# Substitutions at a Nanobody Interface

The target was a homeodomain-like domain-containing protein from Amnibacterium.

Target sequence: MSEGTERKRFERGVEALRQIPDPLRRLDAVRAAREELESLEAEAVRSARSEGATWKAIGALYGLSKQGAQQRFRASGVVREDG

Starting nanobody, numbered sequentially along the chain: QVQLVESGGGLVQPGGSLRLSCAASGSTYVLVARGWYRQAPGKQRELVAHITSSGRTYYADSVKGRFTISRDNAKNTVYLQMNSLKPEDTAVYYCNELNLLLAAAGYTGPEFVDSWGQGTQVTVSS

In silico complex, binder last:
């Protein structure tokens, strides 16, 4: 059980969200899922930084400069504000 | 493939406390809620509590205010602190992983759970 199994789990979850019949309930569920993904993104950035990834390298993933990446993740507490 | 191992069950008097632990090892999918279901004799497994990767928690109405779910990411372990235990809390408690997107979509029945532990018995009796 490997990458194929994980892809199927993700696709099943997306399909379940897509199939929610009430539009406001669907929006609320999608919003909640998005918030969890944003948390995972911030956690991944923290992990990459702790392992030595540069802000330049992180920014490249988003098409951002070093400073753009720093600004994007400032609110999540990953960026030090000194200097 | 994730492996989930529960511990901490036992026999306790009404009003007592227990702390369940669930350690996860092996390959884990990051978009999961981890938590606890329980199954009393003759009943279906029901969700008790879960915690998401961001730390967001859910509790069944029957346990709110008495049970607290938490996690230690460094140990890849989830805990259920059970206080003010009642006889109706008697059940086998199963640690589990639930697809986070299914949870968000409201699919929290036991048939949607991706992975189960083997279960730990909690008995609340005089």

All structures and effects on binding were computed rather than measured.

## CDR1 and the neighbouring loops

The first candidate, with glutamine in place of the binder's Tyr29, left predicted binding unchanged. The tyrosine had rested against the target's Glu6 and Arg9, which glutamine only grazed. Small gains and losses elsewhere may have balanced out. The starting design remained the reference.

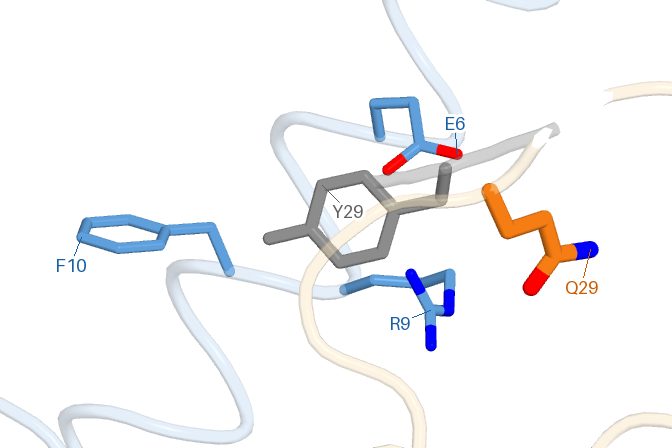
Glutamine in place of Tyr29 near target Glu6, Arg9 and Phe10, with the old side chain gray, the new one orange and target residues blue. Each close-up shows one of several predicted models, with close polar atoms joined by dashes; the text goes by what most predictions agree on, which may be fewer bonds.

Valine in place of Ser54, together with glycine in place of Ala104, also ranked level with the reference. In CDR2, valine traded serine's hydrogen bonds to the target's Glu36 for packing against it. In CDR3, neither alanine nor glycine did more than brush the target, so there was probably little to lose.

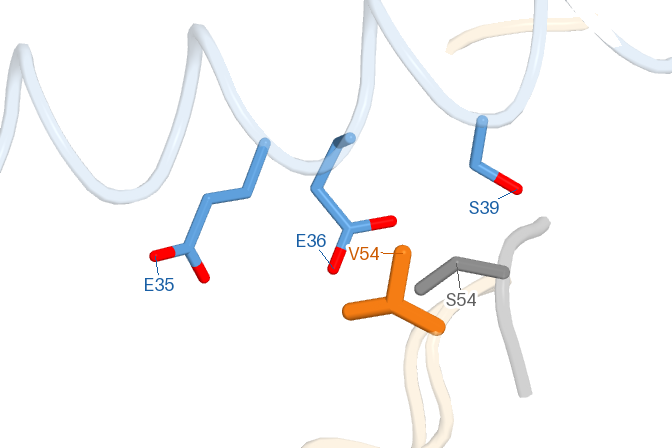
Valine in place of Ser54, beside target Glu35, Glu36 and Ser39.

With histidine in place of Leu31 and isoleucine in place of Leu101, predicted binding was greatly reduced. Leu31 had packed against the target's Phe10, Leu37 and Leu40, and Leu101 against Phe10, Gly13, Val14 and Leu17. Added polarity or altered branching could have disturbed this nonpolar surface, but the candidate could not be placed reliably enough to tell.

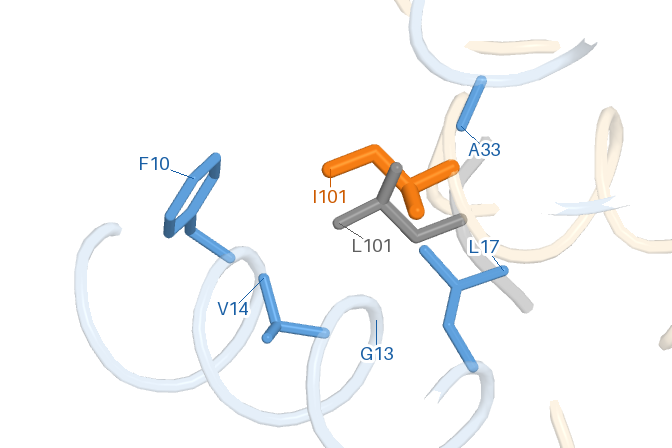
Isoleucine in place of Leu101, with target Phe10, Gly13, Val14, Leu17 and Ala33.

Arginine in place of Leu31 and serine in place of Phe112 scored far below the reference, again with no trustworthy binding orientation. Phe112 had only skimmed the target's Arg12. A charge in Leu31's hydrophobic site was therefore the likelier problem, although the two effects were not separated.

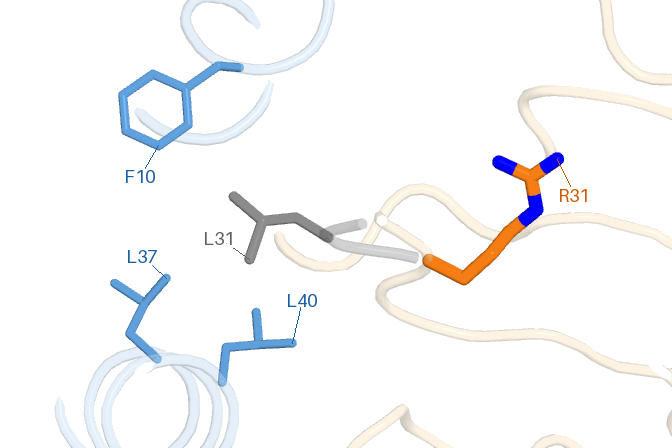
Arginine in place of Leu31, laid onto the earlier design's pose, near target Phe10, Leu37 and Leu40.

## CDR2 and CDR3 along the target helices

The next candidate carried arginine in place of Ser53 and leucine in place of Ala104, and its predicted effect was positive. Ser53 had hydrogen-bonded to the target's Glu36 and touched Leu40, whereas the longer arginine reached Glu43 and formed a salt bridge. Leucine settled onto the target's Ala32 and Ala33, whose small side chains leave room for a larger nonpolar partner. Either change could have helped, and both entered the new reference.

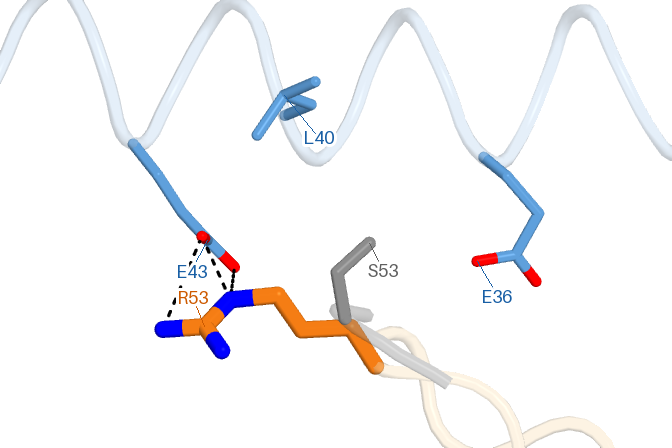
Arginine in place of Ser53, with target Glu36, Leu40 and Glu43.

Tyrosine in place of Asn99 ranked worse. Asparagine's hydrogen bond to the backbone of the target's Arg9 gave way to ring packing on Arg9 and Phe10, while the binder's Leu31 lost contact with Phe10. The ring apparently did not compensate for the lost bond and the disturbed packing.

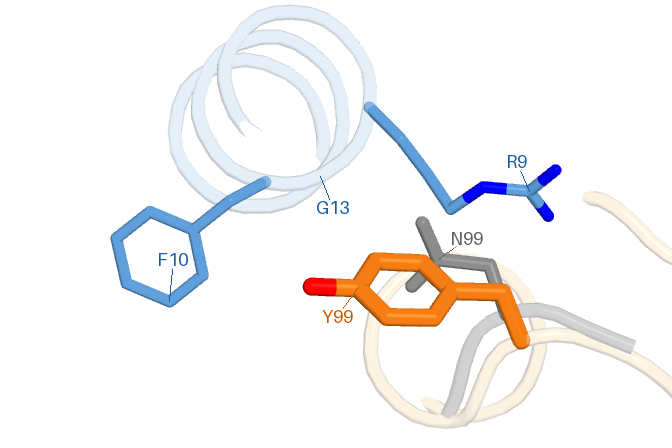
Tyrosine in place of Asn99, near target Arg9, Phe10 and Gly13.

Glycine in place of Arg56 made no appreciable difference to the ranking and was not retained. Arginine had formed salt bridges with the target's Glu35 and Glu36 and packed on Ala32, while glycine made no lasting contact. However, Arg56 had also lain near the target's positively charged Arg31, and that repulsion may have offset the attractions.

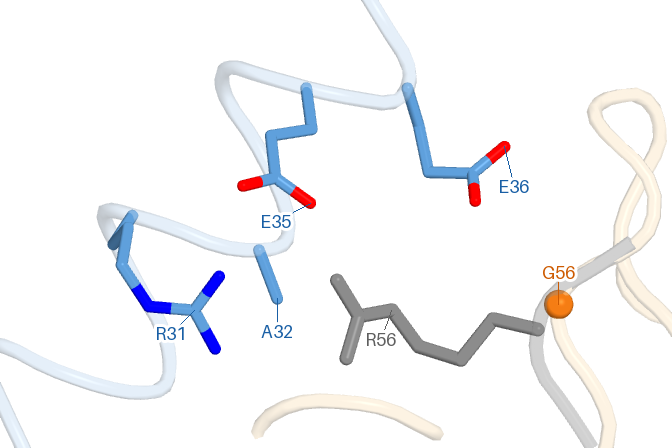
Glycine in place of Arg56, with target Arg31, Ala32, Glu35 and Glu36.

For serine in place of Leu101 with phenylalanine in place of Leu102, the predicted effect was negative. Serine still touched the target's Gly13 and Leu17 but no longer reached Phe10 or Val14. Phenylalanine extended position 102's contact from the target's Arg12 to Gly13 and Ala16. The loss of hydrophobic packing at 101 seemed to outweigh this addition.

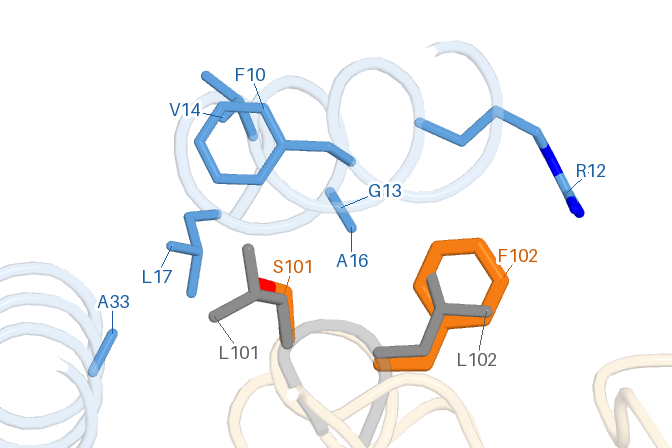
Serine in place of Leu101 and phenylalanine in place of Leu102, along target Phe10, Arg12, Gly13, Val14, Ala16 and Leu17.

A candidate with phenylalanine in place of Tyr29 and isoleucine in place of Leu102 scored about the same as the reference, which stayed in place. The new ring kept contact with the target's Arg9 but not Glu6, and isoleucine lay on Gly13 instead of Arg12. These conservative substitutions seemed mainly to redistribute the packing.

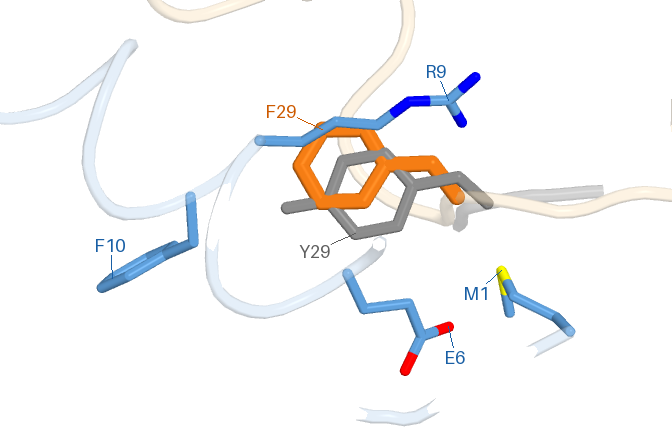
Phenylalanine in place of Tyr29, near target Met1, Glu6, Arg9 and Phe10.

Phenylalanine in place of both Leu101 and Leu102 improved predicted binding and gave a new reference. Phe101 kept leucine's contacts with the target's Phe10, Gly13, Val14 and Leu17 and added Ala33, while Phe102 covered Arg12, Gly13 and Ala16. Because glycine has no side chain, Gly13 probably offered an open patch of helix for the rings. This candidate differed from the earlier serine version only at 101, so phenylalanine was clearly preferred to serine there. Phe102's own contribution remained unknown.

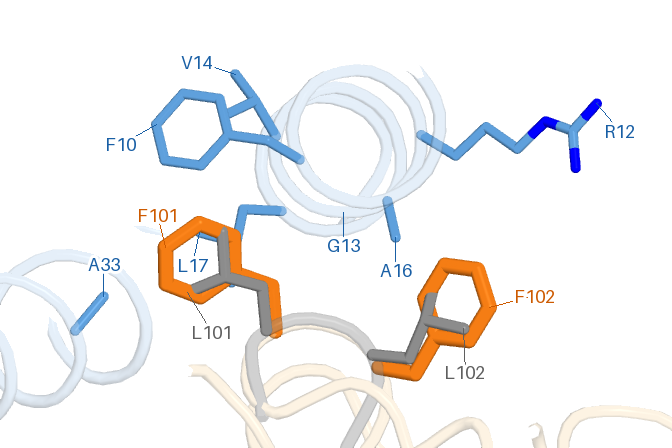
Phenylalanine in place of Leu101 and Leu102, with target Phe10, Gly13, Val14, Ala16, Leu17 and Ala33.

## Around Glu36 and the edges of the site

Lysine in place of Thr52 and serine in place of Tyr107 left the ranking essentially unchanged and were not adopted. Lysine packed on the target's Glu36 but lost threonine's hydrogen bond, forming no salt bridge despite its charge. Serine gave up tyrosine's contact with the target's Ala16. Either these contacts mattered little or other shifts compensated, such as the binder's Arg56 no longer lying near target Arg31.

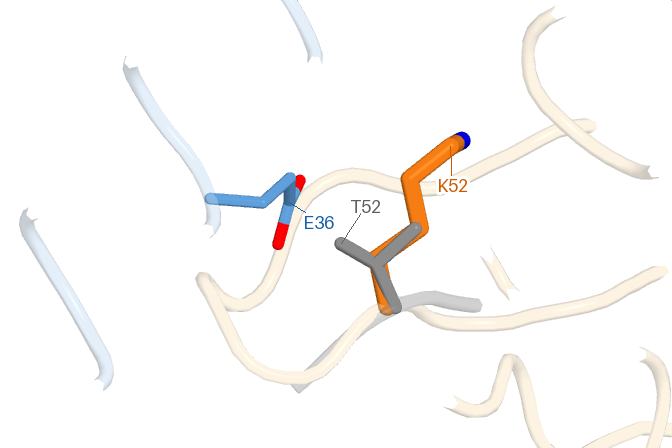
Lysine in place of Thr52, beside target Glu36.

Serine in place of Thr52, on its own, scored above the reference and replaced it. Serine kept the hydrogen bond to the target's Glu36 while shedding threonine's packing against it. Removing the methyl group may have let the hydroxyl sit more comfortably, but no new contact explained the gain.

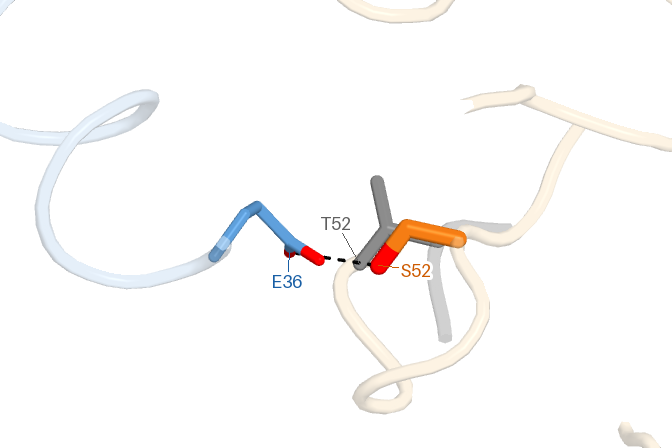
Serine in place of Thr52, beside target Glu36.

Glutamate in place of Tyr29, combined with tyrosine in place of Phe102, reduced predicted binding. By this stage Tyr29 packed on the target's Glu6, Arg9 and Phe10 and hydrogen-bonded to the Phe10 backbone. Glutamate held none of these contacts, perhaps being repelled by Glu6. Tyr102 preserved its ring contacts and added a hydrogen bond to the target's Arg12, making position 29 the likelier source of the loss.

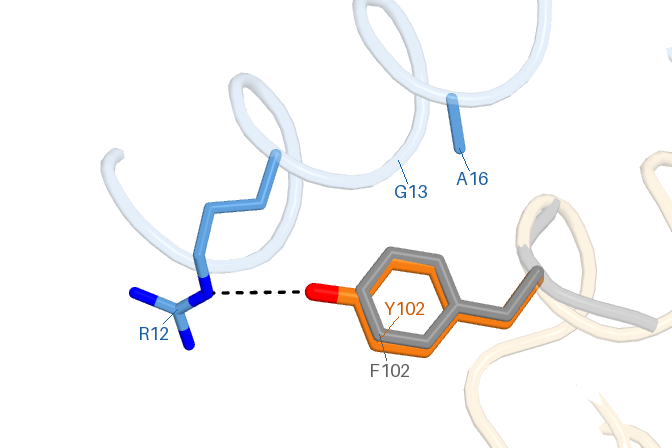
Tyrosine in place of Phe102, over target Arg12, Gly13 and Ala16.

The candidate with phenylalanine in place of Ser52 and leucine in place of Ser54 ranked much worse. Both serine hydroxyls had bonded to the target's Glu36. Phenylalanine scarcely reached it, while leucine packed on Glu35, Glu36 and Ser39 and bonded to Glu36 only through its backbone. The binder's Arg53 also shifted from Glu43 toward Glu36. Lysine at 52 and valine at 54 had been tolerated in separate candidates, so the cost may have come from these particular shapes or from losing both hydroxyls together.

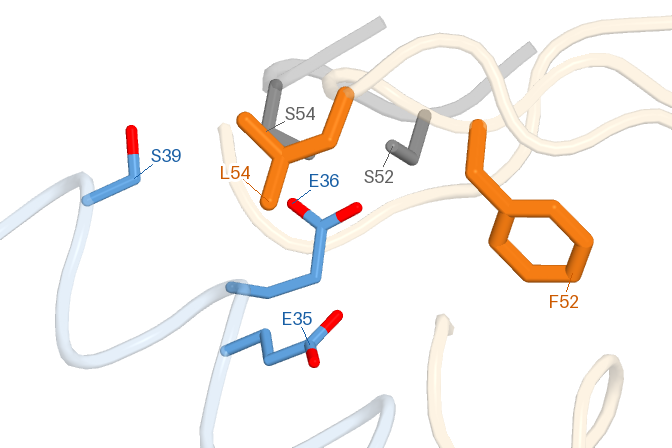
Phenylalanine in place of Ser52 and leucine in place of Ser54, near target Glu35, Glu36 and Ser39.

## The nonpolar face and its polar border

Tyrosine in place of Leu31 and tryptophan in place of Tyr107 had a negative predicted effect. Tyr31 kept the packing on the target's Phe10, Leu37 and Leu40 and added a backbone hydrogen bond with Arg9. Tryptophan touched the target's Gln19 as well as Ala16. The binder's Tyr29 lost its bond to Phe10, but otherwise the contacts offered little explanation for the decline.

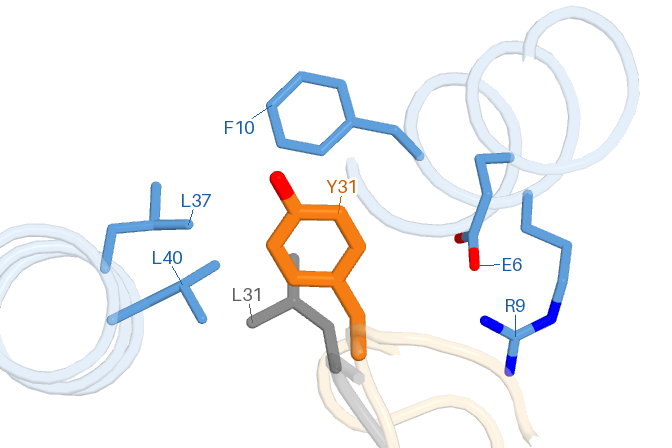
Tyrosine in place of Leu31, among target Glu6, Arg9, Phe10, Leu37 and Leu40.

Asparagine in place of Arg53, alongside serine in place of Leu100, scored below the reference. Asparagine exchanged the salt bridge with the target's Glu43 for a hydrogen bond to Ser39, and serine lost most of leucine's packing on Glu36. Both shorter side chains gave something up, and either could have been responsible.

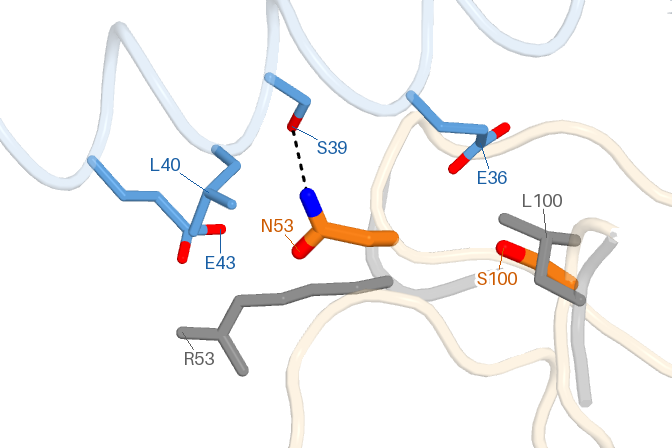
Asparagine in place of Arg53 and serine in place of Leu100, with target Glu36, Ser39, Leu40 and Glu43.

Predicted binding fell sharply with arginine in place of Ser52 and aspartate in place of Asn99. Each formed a salt bridge, Arg52 with the target's Glu36 and Asp99 with its Arg9. These replaced the original hydrogen bonds, however, and the binder's Arg56 lost its own bridge to Glu36. The new charges may have competed with existing partners or been costly to strip of water.

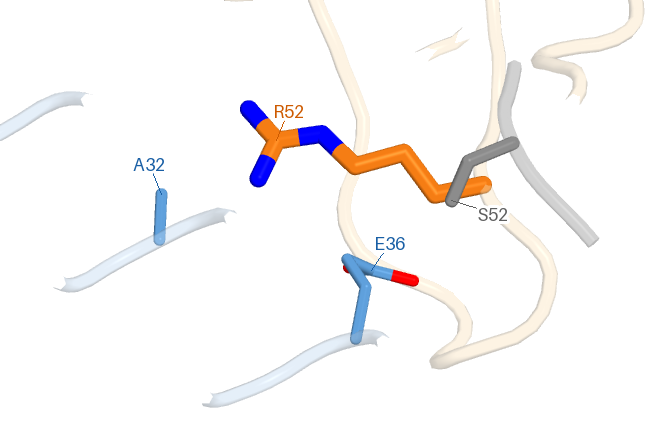
Arginine in place of Ser52, near target Ala32 and Glu36.

Threonine in place of Leu104 ranked far below the reference. Leucine had covered the target's Ala32 and Ala33, whereas the shorter, more polar threonine barely met them or nearby Leu17 and Ala29. Alanine and glycine had also made only glancing contact here, which suggested that leucine's nonpolar reach was what made this position useful.

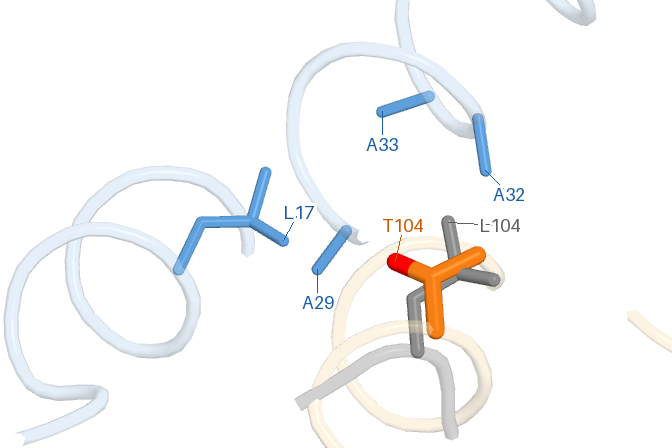
Threonine in place of Leu104, facing target Leu17, Ala29, Ala32 and Ala33.

## What the target favors

The best design carried Ser52, Arg53, Phe101, Phe102 and Leu104. It ranked far better than the start, and its interface was predicted with moderate confidence.

Final sequence: QVQLVESGGGLVQPGGSLRLSCAASGSTYVLVARGWYRQAPGKQRELVAHISRSGRTYYADSVKGRFTISRDNAKNTVYLQMNSLKPEDTAVYYCNELNLFFALAGYTGPEFVDSWGQGTQVTVSS

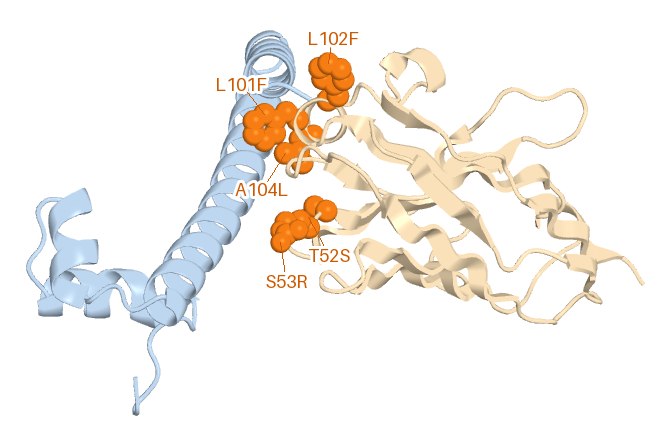
The whole final complex, with the target pale blue, the binder pale orange and side chains that differ from the start as orange spheres.

The predictions favored nonpolar coverage of the target helices: binder Leu31 against Phe10, Leu37 and Leu40, Phe101 across Phe10, Gly13, Val14, Leu17 and Ala33, and Leu104 on Ala32 and Ala33. Phenylalanine at binder position 102 fitted alongside, although it was never tested alone.

At the polar border, they favored a small hydroxyl at binder position 52 for target Glu36, and asparagine at 99 for the Arg9 backbone. Arginine at 53, reaching target Glu43, was supported only by paired substitutions. Binder positions 29, 54, 56 and 107 each tolerated at least one replacement.

The predictions argued against small polar residues at binder positions 101 and 104 and tyrosine at 99. On paired evidence, they also discouraged replacing Leu31, putting glutamate at 29, placing bulky hydrophobic residues at both 52 and 54, or trading the hydrogen bonds at 52 and 99 for salt bridges.